# Substitutions in a minibinder against the strand and loops of a turtle NLRP1 fragment

## The covered surface and the starting design

The surface covered by the binder is a short, exposed strand of the target, together with the loops at both its ends and part of a nearby helix. The target is NACHT, LRR and PYD domains-containing protein 1 (NLRP1) from Durocryptodira, possibly only one domain of it. Every structure and every outcome below is computed; none is a measured affinity.

Target sequence: MPFQSVEFSKNQISELSLKWCRVTAAACGDLTGLLITSQSLTEMDLGGNDLGDDGVRWALCVGLKRPYCKLQKLELESCRVTAAACGDLAAVLTTSQSLTELNLAFNSVGDSGARLLCEGLKHPNCKLQKLNLKYVSITEEMRAELDAVKDRKPDLVIQIR

Starting design, a 63-residue minibinder: QKPRAFAYIRFKRDEGENLDDFKKEAEEELRLILKAVGFDDYDSLSKVFVRVNDDSVEFKFRV

Predicted starting complex, target first:
């Protein structure tokens, strides 16, 4: 039986954590409805769920780019995110007016993914204050590139070790 | 071995909103969120911890 579509009305949700709750990429489609419609949701933690690149690219990032999205903190620790989703995440960094914290720890995004994120961080529209990239399979050369971003943005915290 | 974590959802009450109405609406929205992520069996959850504050209600449970 296919999962039924859920219509979110005006809601008062402010924080949602479904960490380690067996949330799937398909469920991210329905959760994007919250990102599109909520005026109160500021924190979402989906860490430890096998969302994959598809859940992130085609659901979460679509919602996060919406002009009325108010989300401030997104945690995607251990979500099987790779370089394939990092272009869309970088686009979120350049378009979101509200996102200040992003956690991608324990996702093997690699140097290519990290470089895309680095370009997003440098963009003048990026409002991010904290990026967690611990244990994301990057070289010391890529870590040095990320550290150098702080010269342009001294208040930005990047966790890479 | 996965860390043991509870699902956690917080709803904020609008100024002047009746508390009993707010709690009821929050529970209804919680059921919709759980349905969206595949937890159709809200009533079968063994324990839901509820904390009621002046301006919010928090739900904590394990799935």
């Amino acid at each position: 039986m296919p999962f039924q579509s859920v219509e979110f009305s005006k809601n008062q949700i402010s924080e949602l954590s479904l960490k380690w709750c067996r949330v799937t990429a398909a469920a991210c489609g329905d959760l994007t409805g919250l990102l599109i419609t909520s005026q109160s949701l500021t924190e979402m933690d989906l860490g430890g769920n096998d969302l994959g690149d598809d859940g992130v690219r085609w659901a979460l990032c679509v919602g996060l780019k919406r002009p009325y999205c108010k989300l401030q903190k997104l945690e995607l620790e251990s979500c099987r995110v790779t370089a394939a989703a990092c272009g869309d995440l970088a686009a979120v960094l350049t378009t979101s007016q509200s996102l200040t914290e992003l956690n991608l720890a324990f996702n093997s995004v690699g140097d290519s993914g990290a470089r895309l994120l680095c370009e997003g961080l440098k963009h003048p529209n990026c409002k991010l204050q904290k990026l967690n990239l611990k244990y994301v399979s990057i070289t010391e050369e890529m870590r040095a590139e990320l550290d150098a971003v702080k010269d342009r943005k001294p208040d930005l915290v990047i966790q890479i070790r | 071995q996965k860390p043991r974590a509870f699902a956690y959802i917080r709803f904020k009450r609008d100024e002047g909103e009746n508390l009993d109405d707010f709690k009821k609406e929050a529970e209804e929205e919680l059921r919709l969120i759980l349905k969206a992520v595949g937890f159709d069996d809200y009533d079968s959850l063994s324990k839901v911890f509820v904390r009621v504050n002046d301006d919010s209600v928090e739900f904590k449970f394990r799935v």

The target strand runs from S14 to K19. Before it lie F8, Q12 and I13, after it W20 and C21, and the helix contributes A27 and D30. The binder's first strand lies along the target strand: R10, K12 and Y8 make backbone hydrogen bonds to it and to Q12, while I9 and F11 press nonpolar side chains against I13. From the binder's first helix, E29, L32, I33, A36 and V37 reach F8, L18 and the target helix. P3 rests on W20, and E17 hydrogen-bonds to Q12.

## P3I, E17L and F22L

The first candidate changes P to I at position 3, E to L at position 17 and F to L at position 22. The calculation strongly disfavors it, and the starting design stays the working design. P3 had rested on W20, E17 had hydrogen-bonded to Q12 and F22 had lain against Q12; the model gives no reliable placement for their replacements. Leucine at 17 cannot make the polar contact with Q12, which may contribute, but the three changes cannot be separated.

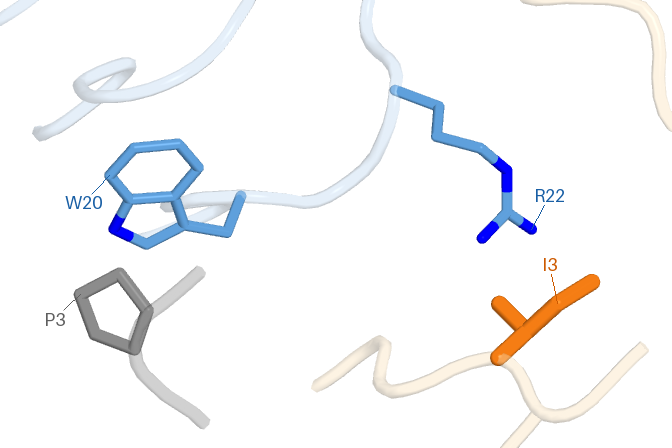
Close-up of P to I at position 3, laid onto the earlier design's pose, with the old side chain gray, the new one orange and target residues W20 and R22 blue. These views use one predicted model apiece and draw its polar contacts as dashes; some don't hold up in repeat predictions, and the text doesn't count them.

## A7V, R10K and D14E

This candidate combines A to V at position 7, R to K at position 10 and D to E at position 14. The predicted effect is positive, so all three substitutions are carried forward. On the first strand, V7 now rests against L18, where alanine made only slight contact. K10 keeps the backbone hydrogen bonds to S14 and E15 and adds a salt bridge with E15. E14 remains at the margin near Q12. The larger nonpolar side chain at 7 plausibly helps, though no single change can claim the gain.

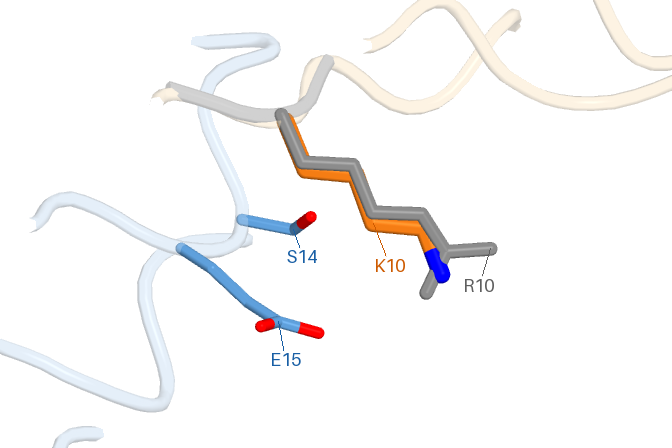
Close-up of R to K at position 10, with target residues S14 and E15.

## A36V

A single substitution follows, A to V at position 36 on the first helix. It is expected to be a stronger binder than the working design, and it is kept. Alanine touched D30 alone; valine also meets V6 and L31, and the neighboring I33 gains contact with I13. The likely reason is size: valine offers more nonpolar surface to V6 and L31.

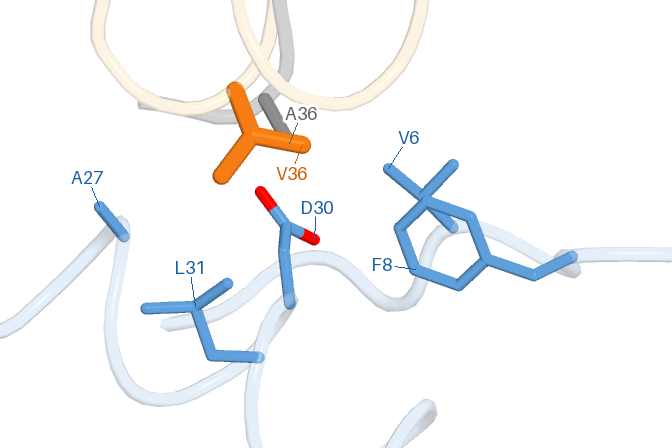
Close-up of A to V at position 36, with target residues V6, F8, A27, D30 and L31.

## A5Q

At position 5, near the start of the first strand, A becomes Q. The candidate is predicted to be a much weaker binder and is set aside. Alanine sat against C21. Glutamine instead reaches W20 and hydrogen-bonds to its backbone, but the whole pose shifts, and the binder's F6 loses both its backbone pairing and its side-chain contact with K19. A long polar side chain probably fits poorly in a place held by a small nonpolar one.

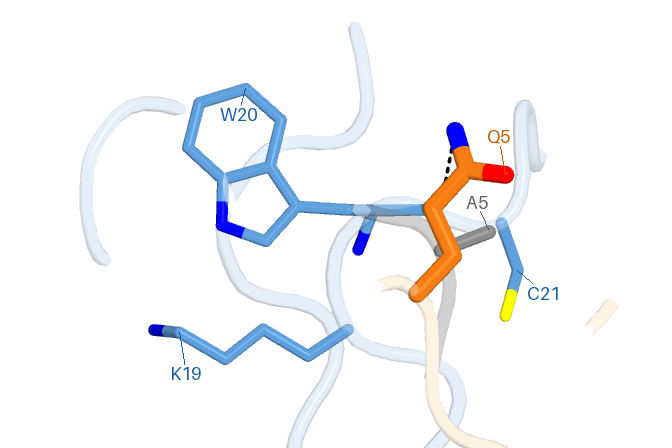
Close-up of A to Q at position 5, with target residues K19, W20 and C21.

## F6E, E25Q and K35R

Here F to E at position 6, E to Q at position 25 and K to R at position 35 are tried together. The calculation sees little difference, and the working design is retained. E6 preserves the backbone hydrogen bond with K19 but not the side-chain contact. Q25 gives up a salt bridge with the target's K10, as expected when a charge is removed. Position 35 has no steady target contact in either form. The contacts do not show why these losses cost so little.

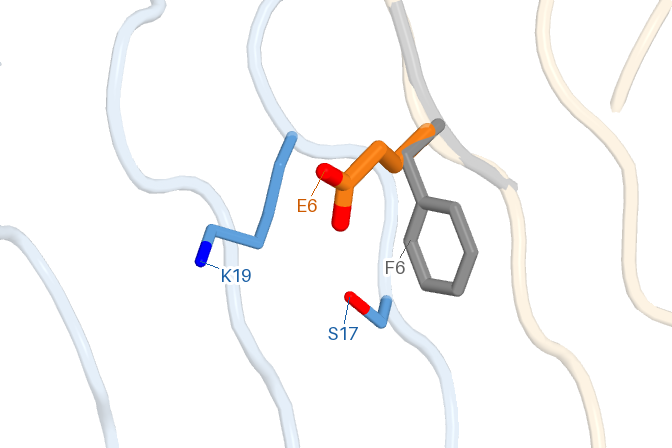
Close-up of F to E at position 6, with target residues S17 and K19.

## P3M, Y8F and V36A

This candidate carries P to M at position 3, Y to F at position 8 and V back to A at position 36. It is disfavored by the calculation, so V36 and the rest of the working design stand. M3 still rests on W20, and F8 keeps its contact with E15 and its backbone pairing with S17. A36, however, loses V6 and L31, retaining only D30. That smaller nonpolar surface is a plausible cause, in keeping with the earlier gain from valine, although the other two changes may contribute.

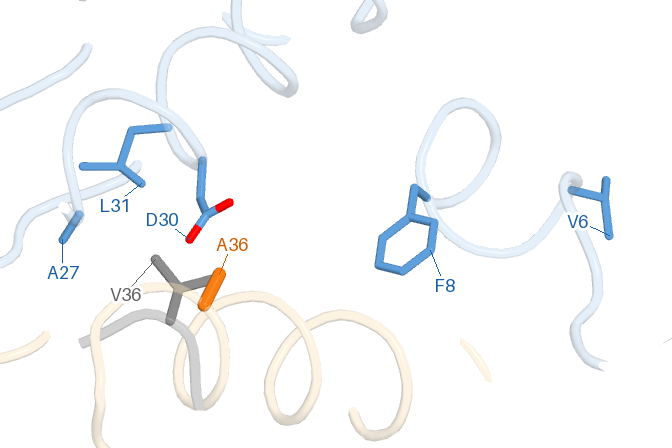
Close-up of V to A at position 36, with target residues V6, F8, A27, D30 and L31.

## I9E, F11W and L32D

Three substitutions arrive together: I to E at position 9, F to W at position 11 and L to D at position 32. The predicted effect is strongly negative, and none is kept. I9 had covered I13 and L16, F11 had covered Q12 and I13, and L32 had lightly met F8. The new side chains have no dependable placement. Putting negative charges where nonpolar side chains faced I13, L16 and F8 is a likely problem, but the effect of tryptophan is not isolated.

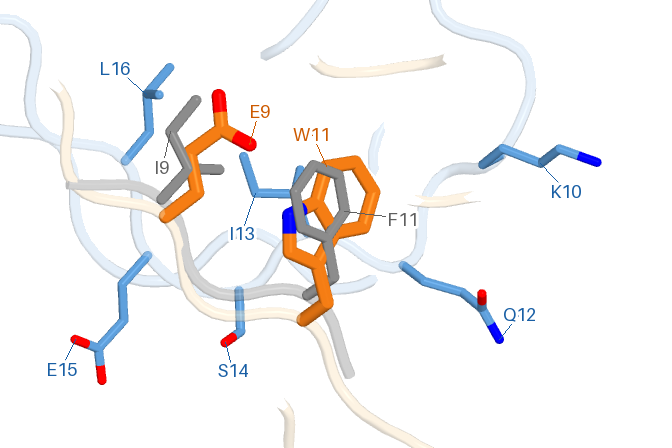
Close-up of I to E at position 9 and F to W at position 11, with target residues K10, Q12, I13, S14, E15 and L16.

## R4K, A5V and R13K

Now R becomes K at positions 4 and 13, and A becomes V at position 5. Mild as the changes look, the candidate is predicted to be far weaker than the working design, which remains in place. A5 had touched C21, while R4 and R13 lay at the edges near W20 and Q12. With no trustworthy pose for the new side chains, the contacts offer no explanation.

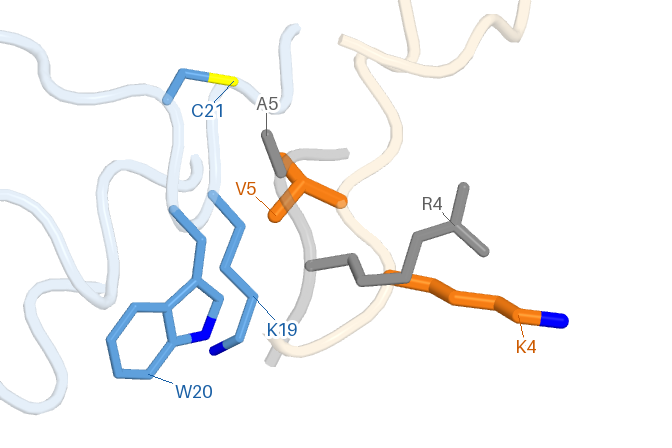
Close-up of R to K at position 4 and A to V at position 5, with target residues K19, W20 and C21.

## K35R, Y42E and F61L

This set comprises K to R at position 35, Y to E at position 42 and F to L at position 61. The calculation favors it, and all three enter the working design. None of these residues steadily touches the target before or after. Elsewhere, V37 comes to rest on L18 and C21 but leaves V23, and V36 loses D30. The contacts therefore do not clearly explain the gain.

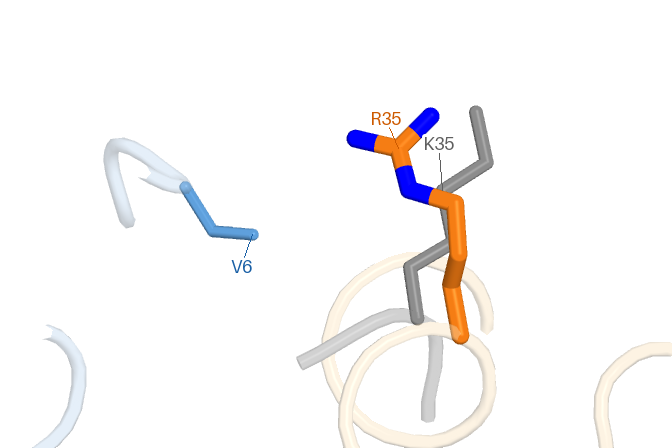
Close-up of K to R at position 35, with target residue V6.

## Y8N, F11N and I33L

Y to N at position 8, F to N at position 11 and I to L at position 33 make up the next candidate. A large loss is predicted, and the working design is unchanged. N8 keeps its backbone pairing with S17 but loses E15. N11 still touches Q12 and I13, while L33 trades L18 for I13. Replacing two aromatic side chains with small polar ones probably weakens the nonpolar cover, though the leucine change is not ruled out.

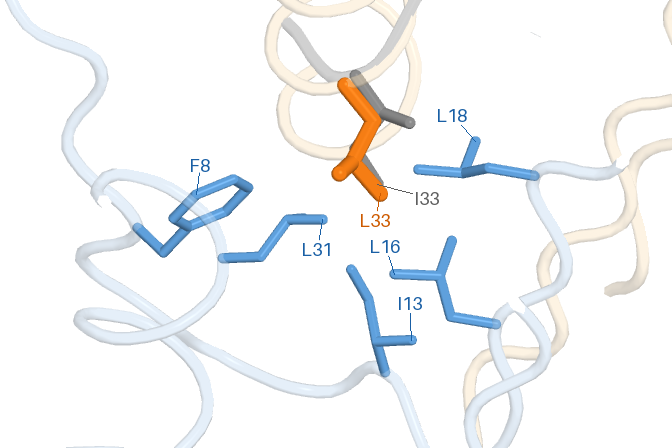
Close-up of I to L at position 33, with target residues F8, I13, L16, L18 and L31.

## K12Y

On the first strand, K to Y at position 12 is tested alone. The result is expected to be a weaker binder, and lysine remains. Tyrosine retains the backbone pairing with Q12, even adding a backbone hydrogen bond, but loses the side-chain contact with S14. The aromatic ring seems a poor substitute for lysine's flexible, charged chain here.

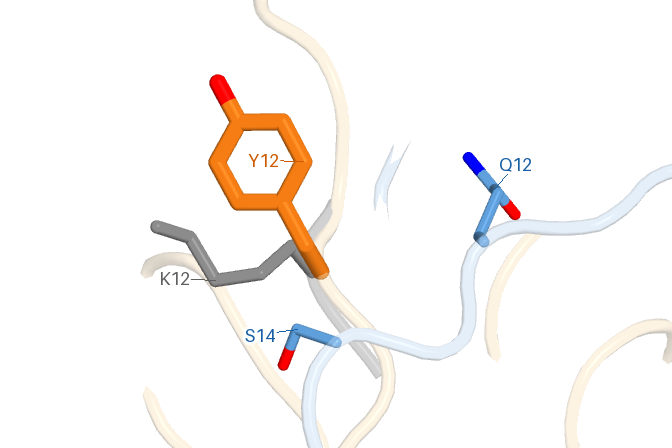
Close-up of K to Y at position 12, with target residues Q12 and S14.

## F6I, F22Y and I33A

The candidate joins F to I at position 6, F to Y at position 22 and I to A at position 33. It is strongly disfavored, and nothing is carried forward. I6 loses its side-chain contact with K19, Y22 its contact with Q12, and A33 nearly everything I33 had against F8, L16 and L18. Alanine is probably too small to cover those nonpolar residues, but the shares of the three changes are unknown.

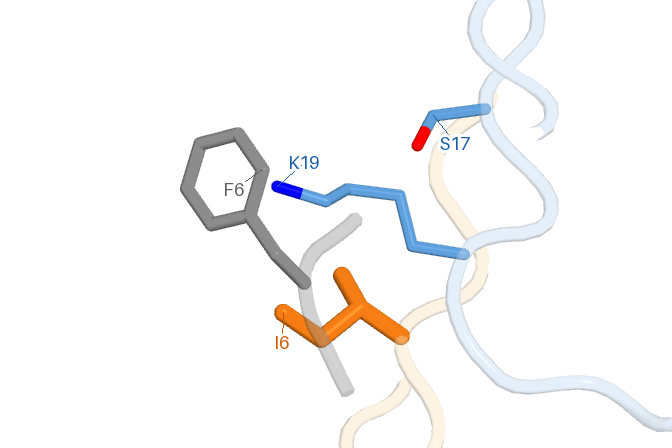
Close-up of F to I at position 6, with target residues S17 and K19.

## K10R, F11E and V37M

K to R at position 10, F to E at position 11 and V to M at position 37 are combined. The predicted effect is negative, so the working design holds. R10 reproduces every contact of K10, including the salt bridge with E15. E11 still lies against Q12 and I13, and M37 exchanges C21 for V23. A charged side chain beside I13 may be unfavorable, but the contacts do not settle which change matters.

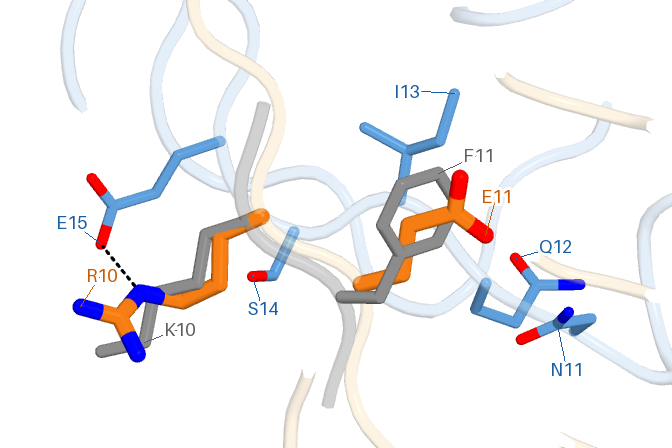
Close-up of K to R at position 10 and F to E at position 11, with target residues N11, Q12, I13, S14 and E15.

## P3E, F6Y and E29M

With P to E at position 3, F to Y at position 6 and E to M at position 29, the calculation finds essentially no change, and the working design is kept. E3 still touches W20, Y6 keeps both contacts with K19, and M29 adds N11 to F8. Tyrosine remains aromatic, which may be why it replaces phenylalanine so readily.

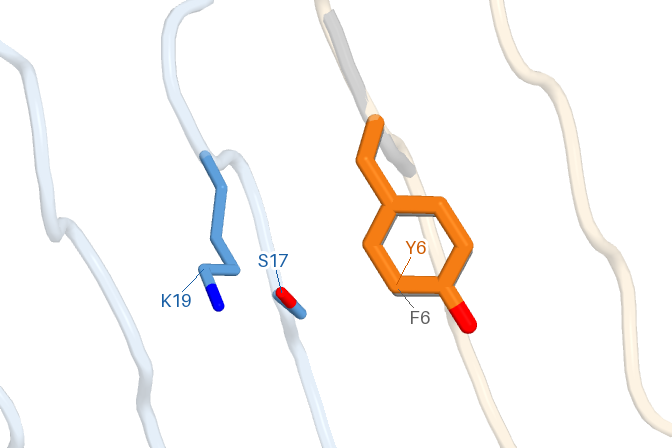
Close-up of F to Y at position 6, with target residues S17 and K19.

## E17Q

E to Q at position 17, made alone, is predicted to be neutral and is not adopted. The hydrogen bond to Q12 survives. Since glutamine is polar but uncharged, the negative charge appears unnecessary here.

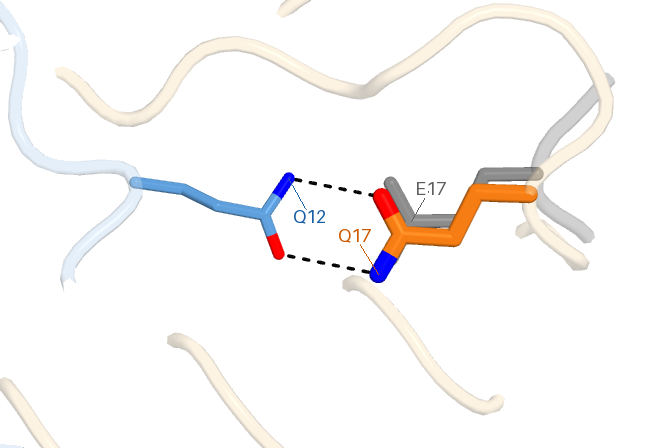
Close-up of E to Q at position 17, with target residue Q12.

## R4S, I9V and E29Q

R to S at position 4, I to V at position 9 and E to Q at position 29 together leave the prediction about level, and the working design stays. S4 touches K19 and W20 as lightly as arginine did, and Q29 only grazes F8. V9 still covers I13 and L16, presumably because it too is nonpolar.

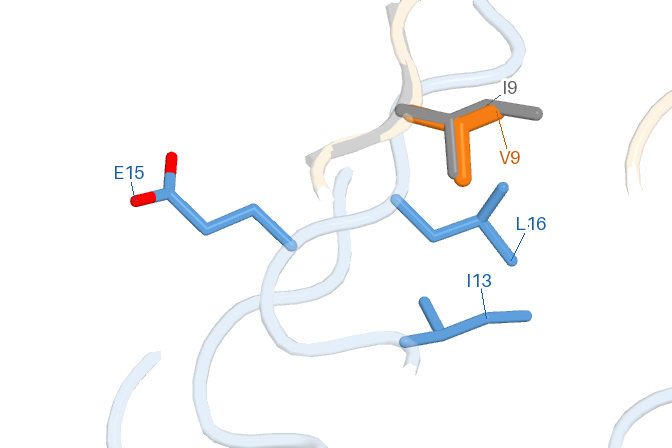
Close-up of I to V at position 9, with target residues I13, E15 and L16.

## E25Q

E to Q at position 25, alone on the first helix, makes no appreciable difference to the calculation and is not carried forward. Glutamate only grazed Q12; glutamine hydrogen-bonds to S9 and meets the target's K10. Why these added contacts bring no predicted gain is not evident.

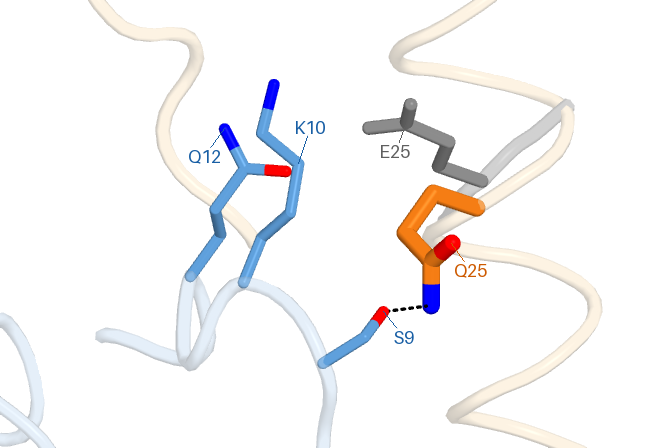
Close-up of E to Q at position 25, with target residues S9, K10 and Q12.

## The best design

The overall best is the working design reached with K35R, Y42E and F61L, which also carries A7V, R10K, D14E and A36V. It is predicted to be a far stronger binder than the starting design.

Best design: QKPRAFVYIKFKREEGENLDDFKKEAEEELRLILRVVGFDDEDSLSKVFVRVNDDSVEFKLRV

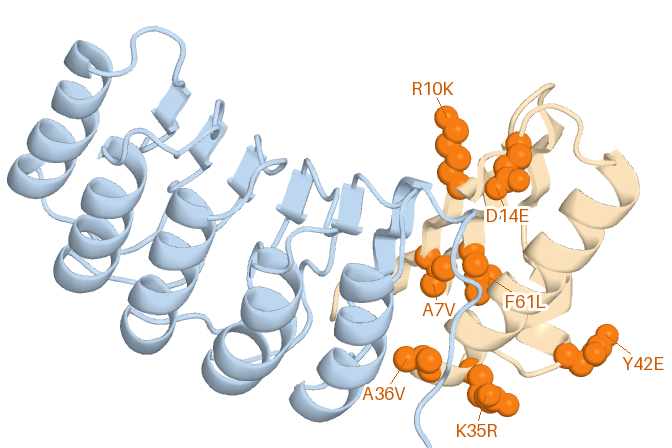
The whole final complex, with the target pale blue, the binder pale orange and the side chains that differ from the start shown as orange spheres.

## What this target wants from a binder

The predictions favor a first strand that pairs by backbone with Q12, S14, E15, S17 and K19 while its side chains suit their neighbors. Position 5 calls for small, nonpolar alanine near C21: glutamine is disfavored alone, and valine fails only in company. Position 9 should be nonpolar, isoleucine or valine, over I13 and L16. Phenylalanine is the safest choice at 11, since every candidate replacing it does worse, always alongside other changes. Lysine suits 12, and a positive charge at 10 can meet E15.

On the helix, valine at 36 has the clearest support, and isoleucine at 33 covers F8, L16 and L18. Position 17 wants a polar side chain for Q12, with or without charge. Positions 25 and 29 are more forgiving, as is 6, where glutamate and tyrosine are tolerated. What to avoid, on these predictions, is a long polar chain at 5, a lost nonpolar surface at 36 and, less certainly, charge at 9 or 11. The gain from changes away from the interface is a reminder that contacts alone do not account for every prediction.